The target is a type VI secretion system ImpA family N-terminal domain-containing protein from Serratia sp. 506_PEND.

Target sequence: MTFRHPWSPRLLAVLPDDLTESAVSADDPLWEKTETELVKLGSLAHSEVSLDAVALDCLTLLETRTKDMRVLVQLVRCLQHPATAESWSAALVLMDDWLSAWWTLAWPSSPAQKQRLMV

Starting binder sequence: NKDEKKEEKRILKNAFQKILKRLSKMFFGMMPEEEEEEEKDDDDDDSPEEKTKKILEKIIDFLGKIFSESAADLLKELIKEELEEIKKKKKK

Structure prediction before any mutation:
Amino acid sequence: MTFRHPWSPRLLAVLPDDLTESAVSADDPLWEKTETELVKLGSLAHSEVSLDAVALDCLTLLETRTKDMRVLVQLVRCLQHPATAESWSAALVLMDDWLSAWWTLAWPSSPAQKQRLMV
Amino acid sequence: NKDEKKEEKRILKNAFQKILKRLSKMFFGMMPEEEEEEEKDDDDDDSPEEKTKKILEKIIDFLGKIFSESAADLLKELIKEELEEIKKKKKK
């Protein structure tokens, strides 16, 4: 199978059902690392933030720990930040991959809850 | 390089259109398919076009939270094109 983005195989990696259907743990050290790093964006340390590193951590979470849409959203936000056609296209390709593979399976399980998460 | 920027913009527009179509299909698939329990439609008063517009507005809001404000203009343009296609199908 030919993927459109080098990260697509990792994003599409299969997880056990219980991980696929579960939200990312609030105590997950990697998820906490991403949130801590992103807090720096609103501070005097903002120049120390590497959005590429945050995006890679989000990809690792989506490959190995969870398919939680909130982690996908963070990945996409980090990738699209340069606001170029290339960065937006990459973010959209990965979002399309995730939606095609995981939308129905990933947490939250109900359609109403998925819609609320998007609001 | 203007030629590269023009091609990049076309690729980007196509990618956004693809995402819009996928999200629209997913949102329509979440709607009740059994006549929408027409008794509830009495209070809602929404036509199929109004239901489509509401779904597209939710999709715009979702994508606008993820992408920068500069994406909002492109998304509005793409939504206008989608709505125009719907109206053309009704006339034809």

Every structure and binding effect described here was predicted by computer, and none was measured.

## Round 1: position 70

The edit was S to E at position 70, in the binder's fourth helix, where the serine only grazed target W88. Afterwards, the binder was predicted to hold the target more tightly than the starting design did, and it became the parent. E70 packed against W88, probably because its longer side chain could lie along the ring. Elsewhere, binder F62 gained contact with target M69, while binder S68 lost a backbone hydrogen bond to target Q80.

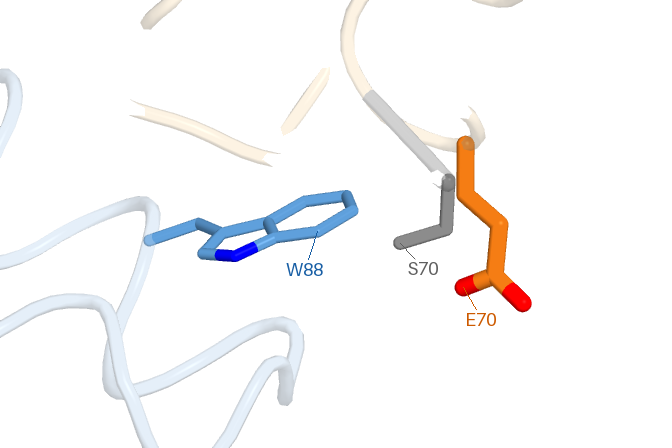
S to E at position 70 beside W88, with the old side chain gray, the new one orange and target residues blue. In every panel, a dashed line is a polar contact in that particular model; only those that persist from model to model count as bonds in the text.

## Round 2: positions 26, 27 and 67

The edits were M to L at position 26, F to Y at 27 and F to M at 67. In the first helix, M26 had touched target L99 and W103, and F27 target Q115 and M118. The loop residue F67 had rested against target V76, Q80, W88, A91 and L92. The edits appeared to impair predicted binding severely, leaving no reliable model of the complex. Removing the ring at 67 may have emptied a largely hydrophobic site, though any of the three could have been responsible.

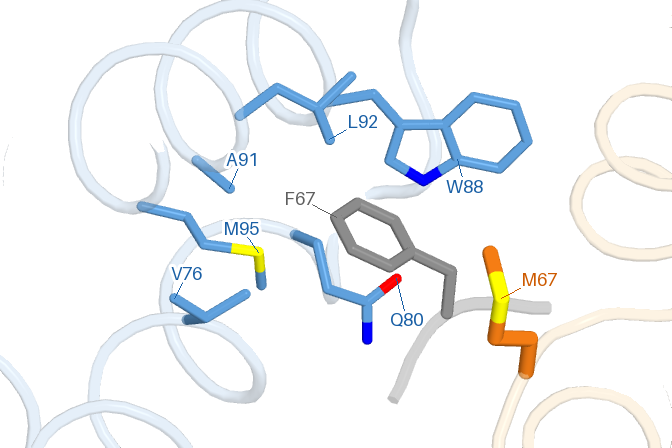
F to M at position 67, overlaid on the parent's pose, with target V76, Q80, W88 and L92.

## Round 3: positions 62, 66 and 71

This round combined F to D at position 62, I to F at 66 and A to S at 71. F62 had contacted target M69, V73, M95 and M118, I66 target V73, V76, R77 and Q80, and A71 target W88. Predicted binding deteriorated sharply, and the binder could not be placed with confidence. Burying a charge at 62 was a plausible cause, but was not tested alone.

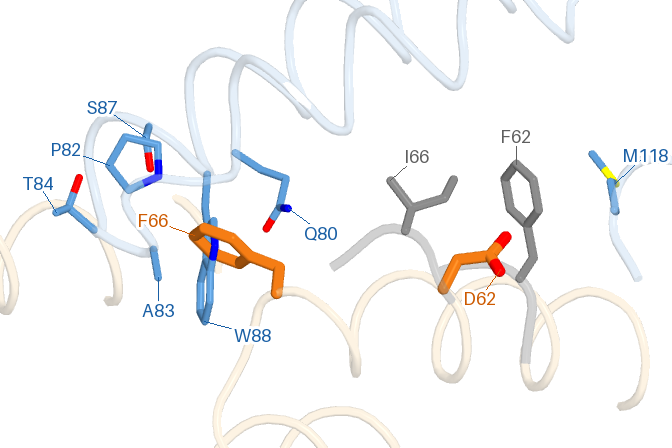
I to F at position 66 and F to D at 62, overlaid on the parent's pose, with target Q80, W88 and M118.

## Round 4: positions 26, 80 and 92

The edits were M to I at position 26, K to V at 80 and K to N at 92. M26 had lain against target L99 and W103, while neither lysine had a lasting target contact. The modelled binder held on far more tightly than the parent and replaced it.

I26 kept the same partners, and binder V80 and N92 stayed off the interface. Binder I66 gained target M95 but lost its backbone hydrogen bond to Q80, and binder M30 and F62 lost target P111 and V73, respectively. The stiffer isoleucine may have suited its hydrophobic patch, but the contacts did not explain so large a gain or single out one edit.

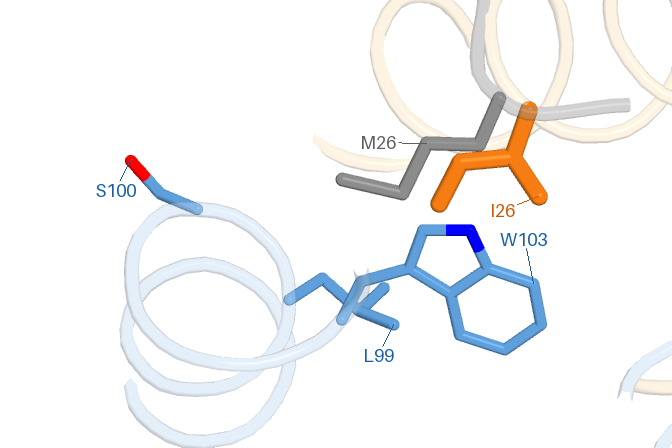
M to I at position 26, with target L99, S100 and W103.

## Round 5: position 62

The edit was F to Y at position 62, in the third helix, where the ring had touched target M69 and M118. It appeared to weaken predicted binding greatly, and no dependable pose emerged. Tyrosine adds only a hydroxyl, so this methionine-lined site probably had little room for a polar tip, consistent with the aspartate in round 3.

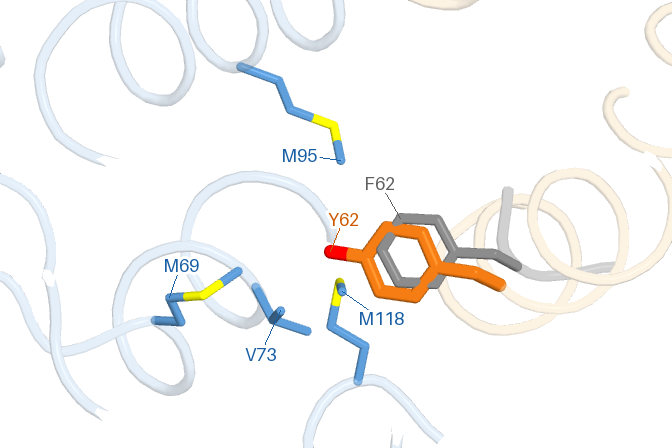
F to Y at position 62, with target M69, V73, M95 and M118.

## Round 6: position 12

The edit was L to N at position 12, a first-helix residue that had packed against target A85 and W88. Computed binding fell steeply, with no trustworthy placement of the binder. Asparagine is close to leucine in size but polar and less helix-friendly, so it likely gave up hydrophobic packing against W88.

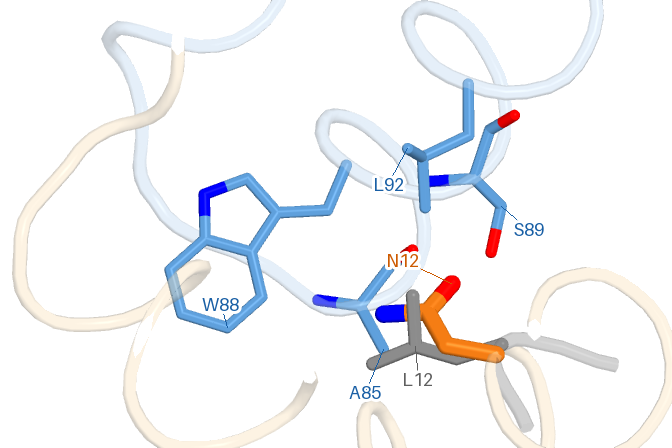
L to N at position 12, overlaid on the parent's pose, with target A85, W88, S89 and L92.

## Round 7: positions 16, 23 and 62

The edits were F to M at position 16, L to A at 23 and F to I at 62. F16 had touched target L92, L23 target L99, and F62 target M69 and M118. The variant was predicted to hold on much more loosely than the parent, and its position was uncertain. All three replacements were nonpolar but smaller, suggesting that hydrophobicity was not enough without the volume to fill the interface.

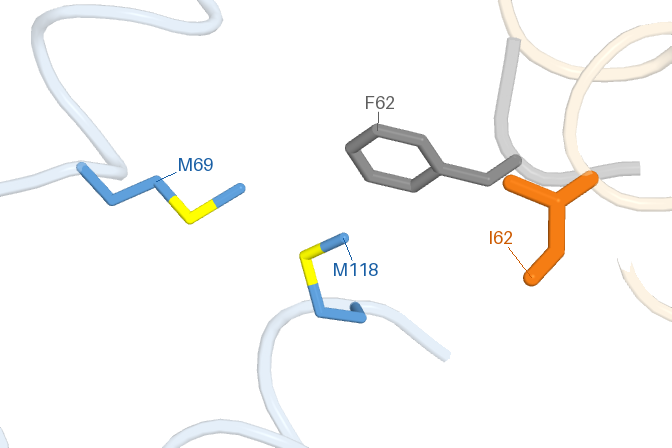
F to I at position 62, overlaid on the parent's pose, with target M69 and M118.

## Round 8: position 71

The edit was A to W at position 71, where the alanine had sat against target W88. This appeared to impair predicted binding heavily. W71 touched both W88 and L92 of the target. Binder I66 traded target M95 for R77, and binder S68 regained its backbone hydrogen bond to Q80. The bulky ring may have disturbed a close fit, and the added contacts did not make up for it.

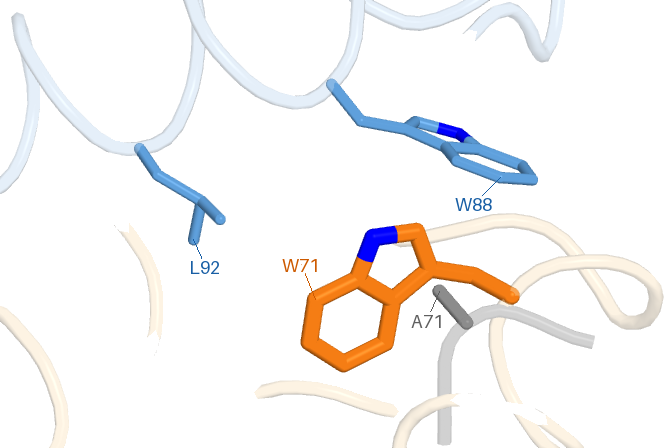
A to W at position 71, with target W88 and L92.

## Round 9: positions 11, 27 and 66

This round made I to S at position 11, F to I at 27 and I to F at 66. I11 had brushed target S89, F27 had contacted target M118, and I66 target V73, V76 and M95. Predicted binding deteriorated greatly, without a credible pose. As in round 3, phenylalanine at 66 may have been too bulky, but both times it came with other edits.

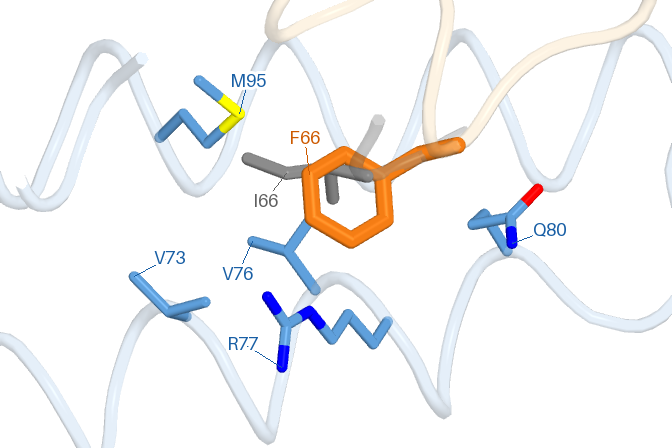
I to F at position 66, with target V73, V76, R77, Q80 and M95.

## Round 10: positions 11, 18 and 22

The edits were I to S at position 11, K to N at 18 and R to Y at 22. I11 had lightly touched target S89. K18 and R22 had each formed a salt bridge with target D96, and R22 had also lain along L99 and S100. The binder's predicted hold was far looser than the parent's, and no arrangement was convincing. Removing both positive charges may have left D96 without a partner.

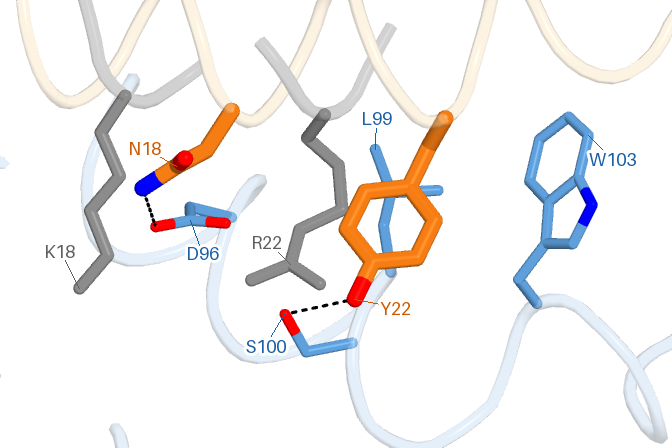
R to Y at position 22 and K to N at 18, with target D96, L99, S100 and W103.

## Round 11: positions 15, 62 and 65

The edits were A to L at position 15, F to M at 62 and K to E at 65. A15 had packed against target L92, F62 against target M69 and M118, and K65 had skimmed target V119. Together they appeared to damage predicted binding badly, and the complex could not be modelled reliably. Crowding at 15, loss of the ring at 62 and charge reversal at 65 were all possible causes.

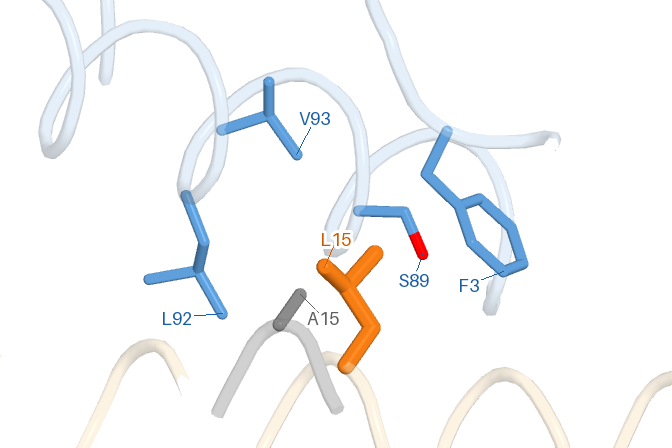
A to L at position 15, with target F3, S89, L92 and V93.

## Round 12: positions 12, 67 and 71

This round combined L to F at position 12, F to N at 67 and A to V at 71. All three old residues had touched target W88, with L12 also reaching A85, and F67 reaching V76, Q80, A91 and L92. Modelled binding dropped sharply, leaving the pose in doubt. A polar residue at 67 and larger ones at 12 and 71 probably disrupted the packing around W88, though their effects could not be separated.

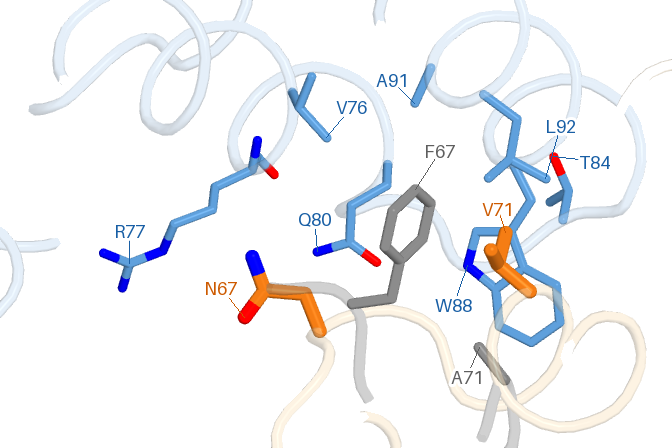
F to N at position 67 and A to V at 71, overlaid on the parent's pose, with target V76, Q80, W88 and L92.

## Round 13: positions 14, 22 and 23

The edits were N to D at position 14, R to K at 22 and L to Q at 23. N14 had no persistent target contact, R22 had paired with target D96, and both R22 and L23 had touched target L99. The variant was expected to bind far more loosely than the parent, with no well-defined pose. Lysine kept the charge at 22, so arginine's shape or the nonpolar contact at 23 may have mattered.

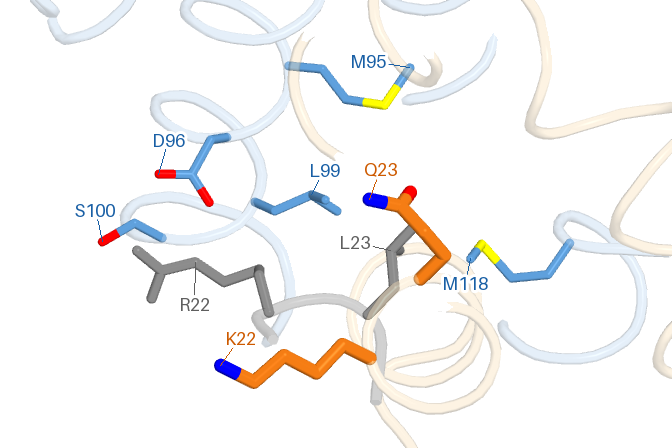
R to K at position 22 and L to Q at 23, overlaid on the parent's pose, with target M95, D96 and L99.

## Round 14: positions 8, 18 and 19

The edits, all in the first helix, were E to A at position 8, K to P at 18 and I to L at 19. E8 had grazed target A85, K18 had formed a salt bridge with target D96, and I19 had contacted target L92, M95 and D96. They appeared to improve predicted binding, and the variant became the parent.

A8 still grazed A85, L19 kept the isoleucine's partners, and P18 only brushed target R4 and D96. Binder I11, A15 and F62 gained target A85, S89 and M95, respectively, while binder L12 lost A85 and binder L63 and I66 lost M95. Proline usually strains a helix, but here the helix may have settled into a better fit. No edit could be credited alone, although the K18 salt bridge was evidently dispensable with R22 present.

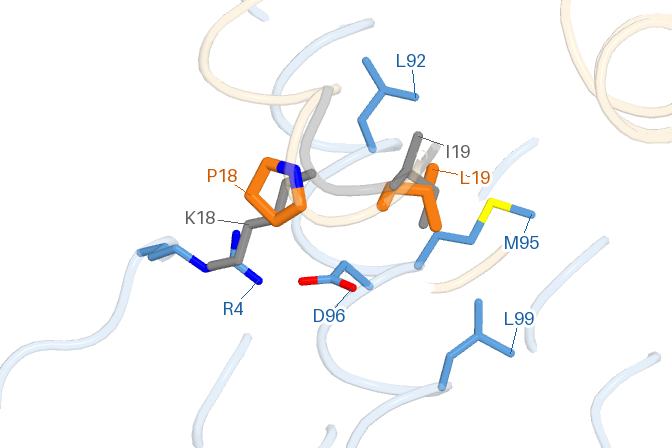
I to L at position 19 and K to P at 18, with target R4, L92, M95 and D96.

## Round 15: positions 15, 16 and 71

The edits were A to S at position 15, F to Y at 16 and A to N at 71. A15 had touched target S89 and L92, F16 target L92, and A71 target W88. Predicted binding worsened greatly, and no placement was reliable. Each edit put a polar group near L92 or W88, where burial was probably costly.

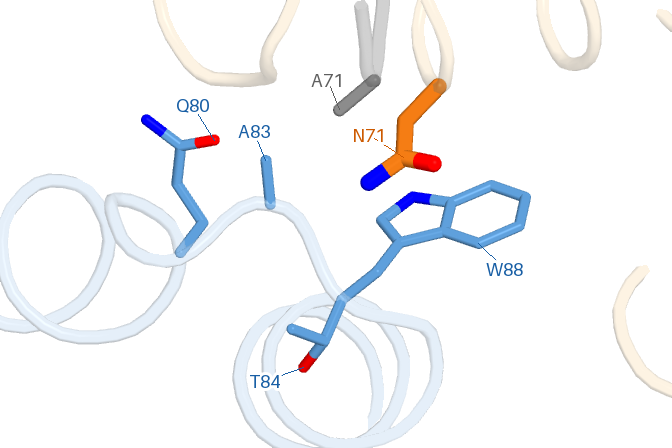
A to N at position 71, with target Q80, A83, T84 and W88.

## Round 16: positions 12, 22 and 74

This round made L to F at position 12, R to L at 22 and L to F at 74. Both leucines had packed against target W88, while R22 had bridged to target D96 and touched L99 and S100. The computed hold was much weaker than the parent's, and the pose was unresolved. Crowding at W88, loss of the remaining salt bridge to D96, or both could have explained it.

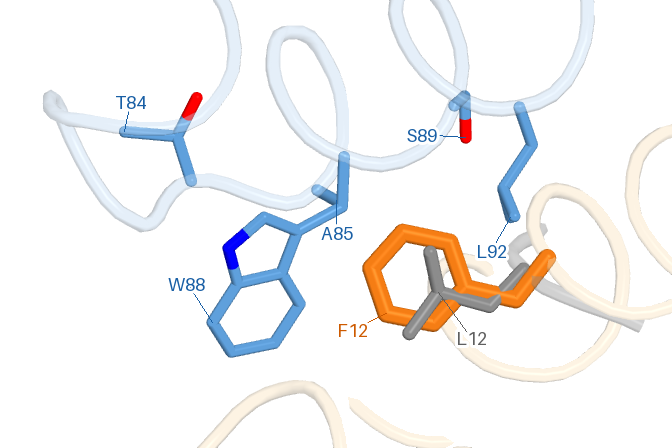
L to F at position 12, with target A85, W88, S89 and L92.

## Round 17: positions 26, 27 and 62

The edits were I to Y at position 26, F to L at 27 and F to I at 62. I26 had contacted target L99 and W103, F27 target M118, and F62 target M69, M95 and M118. The set appeared to impair predicted binding strongly. Y26 kept its partners and added a hydrogen bond to the backbone of target L99, but L27 touched Q115 instead of M118, and I62 retained only M118. Thinner packing on the target's methionines probably outweighed the new bond.

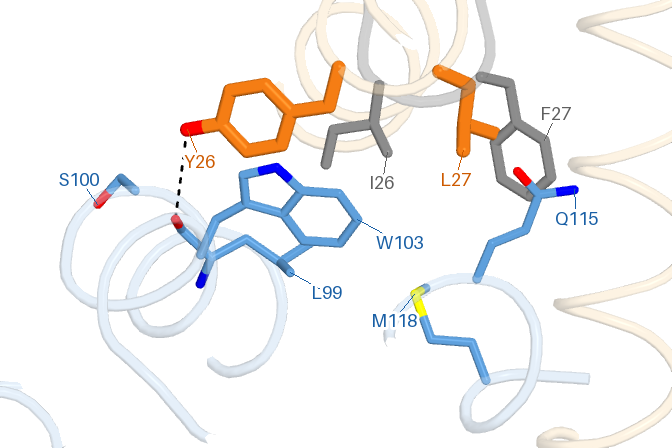
I to Y at position 26 and F to L at 27, with target L99, W103, Q115 and M118.

## Round 18: position 65

The edit was K to T at position 65, where the lysine had touched target V119 and made a backbone hydrogen bond with target R77. Predicted binding remained comparable, and the parent was kept. T65 only brushed R77, suggesting that the lysine's contacts contributed little.

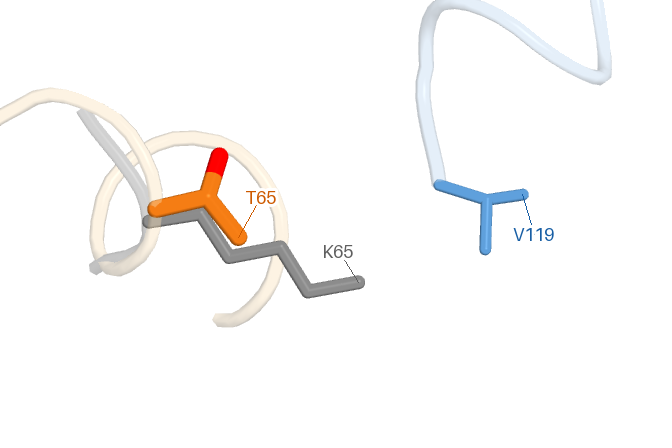
K to T at position 65, with target V119.

## What the predictions favor

The best design came from round 14 and was predicted to bind far better than the start, with a confidently modelled interface. It carried S to E at 70, M to I at 26, K to V at 80, K to N at 92, E to A at 8, K to P at 18 and I to L at 19.

Final binder sequence: NKDEKKEAKRILKNAFQPLLKRLSKIFFGMMPEEEEEEEKDDDDDDSPEEKTKKILEKIIDFLGKIFSEEAADLLKELIVEELEEIKKKKKN

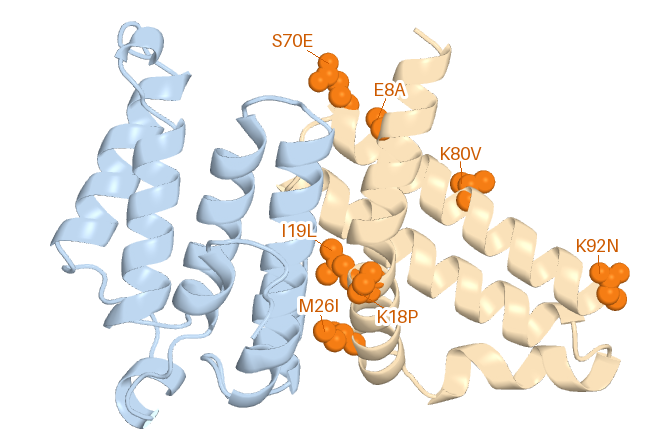
The final complex, with the target pale blue, the binder pale orange and side chains that differ from the start as orange spheres.

The predictions favored a closely fitted, mostly hydrophobic binder face. Single edits gave the clearest guidance: phenylalanine at 62 against the target's methionines, and leucine at 12, a small alanine at 71 and glutamate at 70 around target W88. Position 65 tolerated threonine.

Grouped edits gave less certain support for the rest. They favored binder F67 against target V76, A91 and L92, I66 against V73 and V76, and F27 against M118. Along the first helix, binder A15, F16 and L19 covered target L92, L23 and I26 covered L99, and R22 supplied a positive charge for D96.

The changes to avoid were polar groups at 12 or 62 and a large ring at 71. More tentatively, the predictions also disfavored polar groups elsewhere on the hydrophobic face, added bulk at 12, 15 or 66, replacement of R22, and loss of the rings at 16, 27, 62 or 67.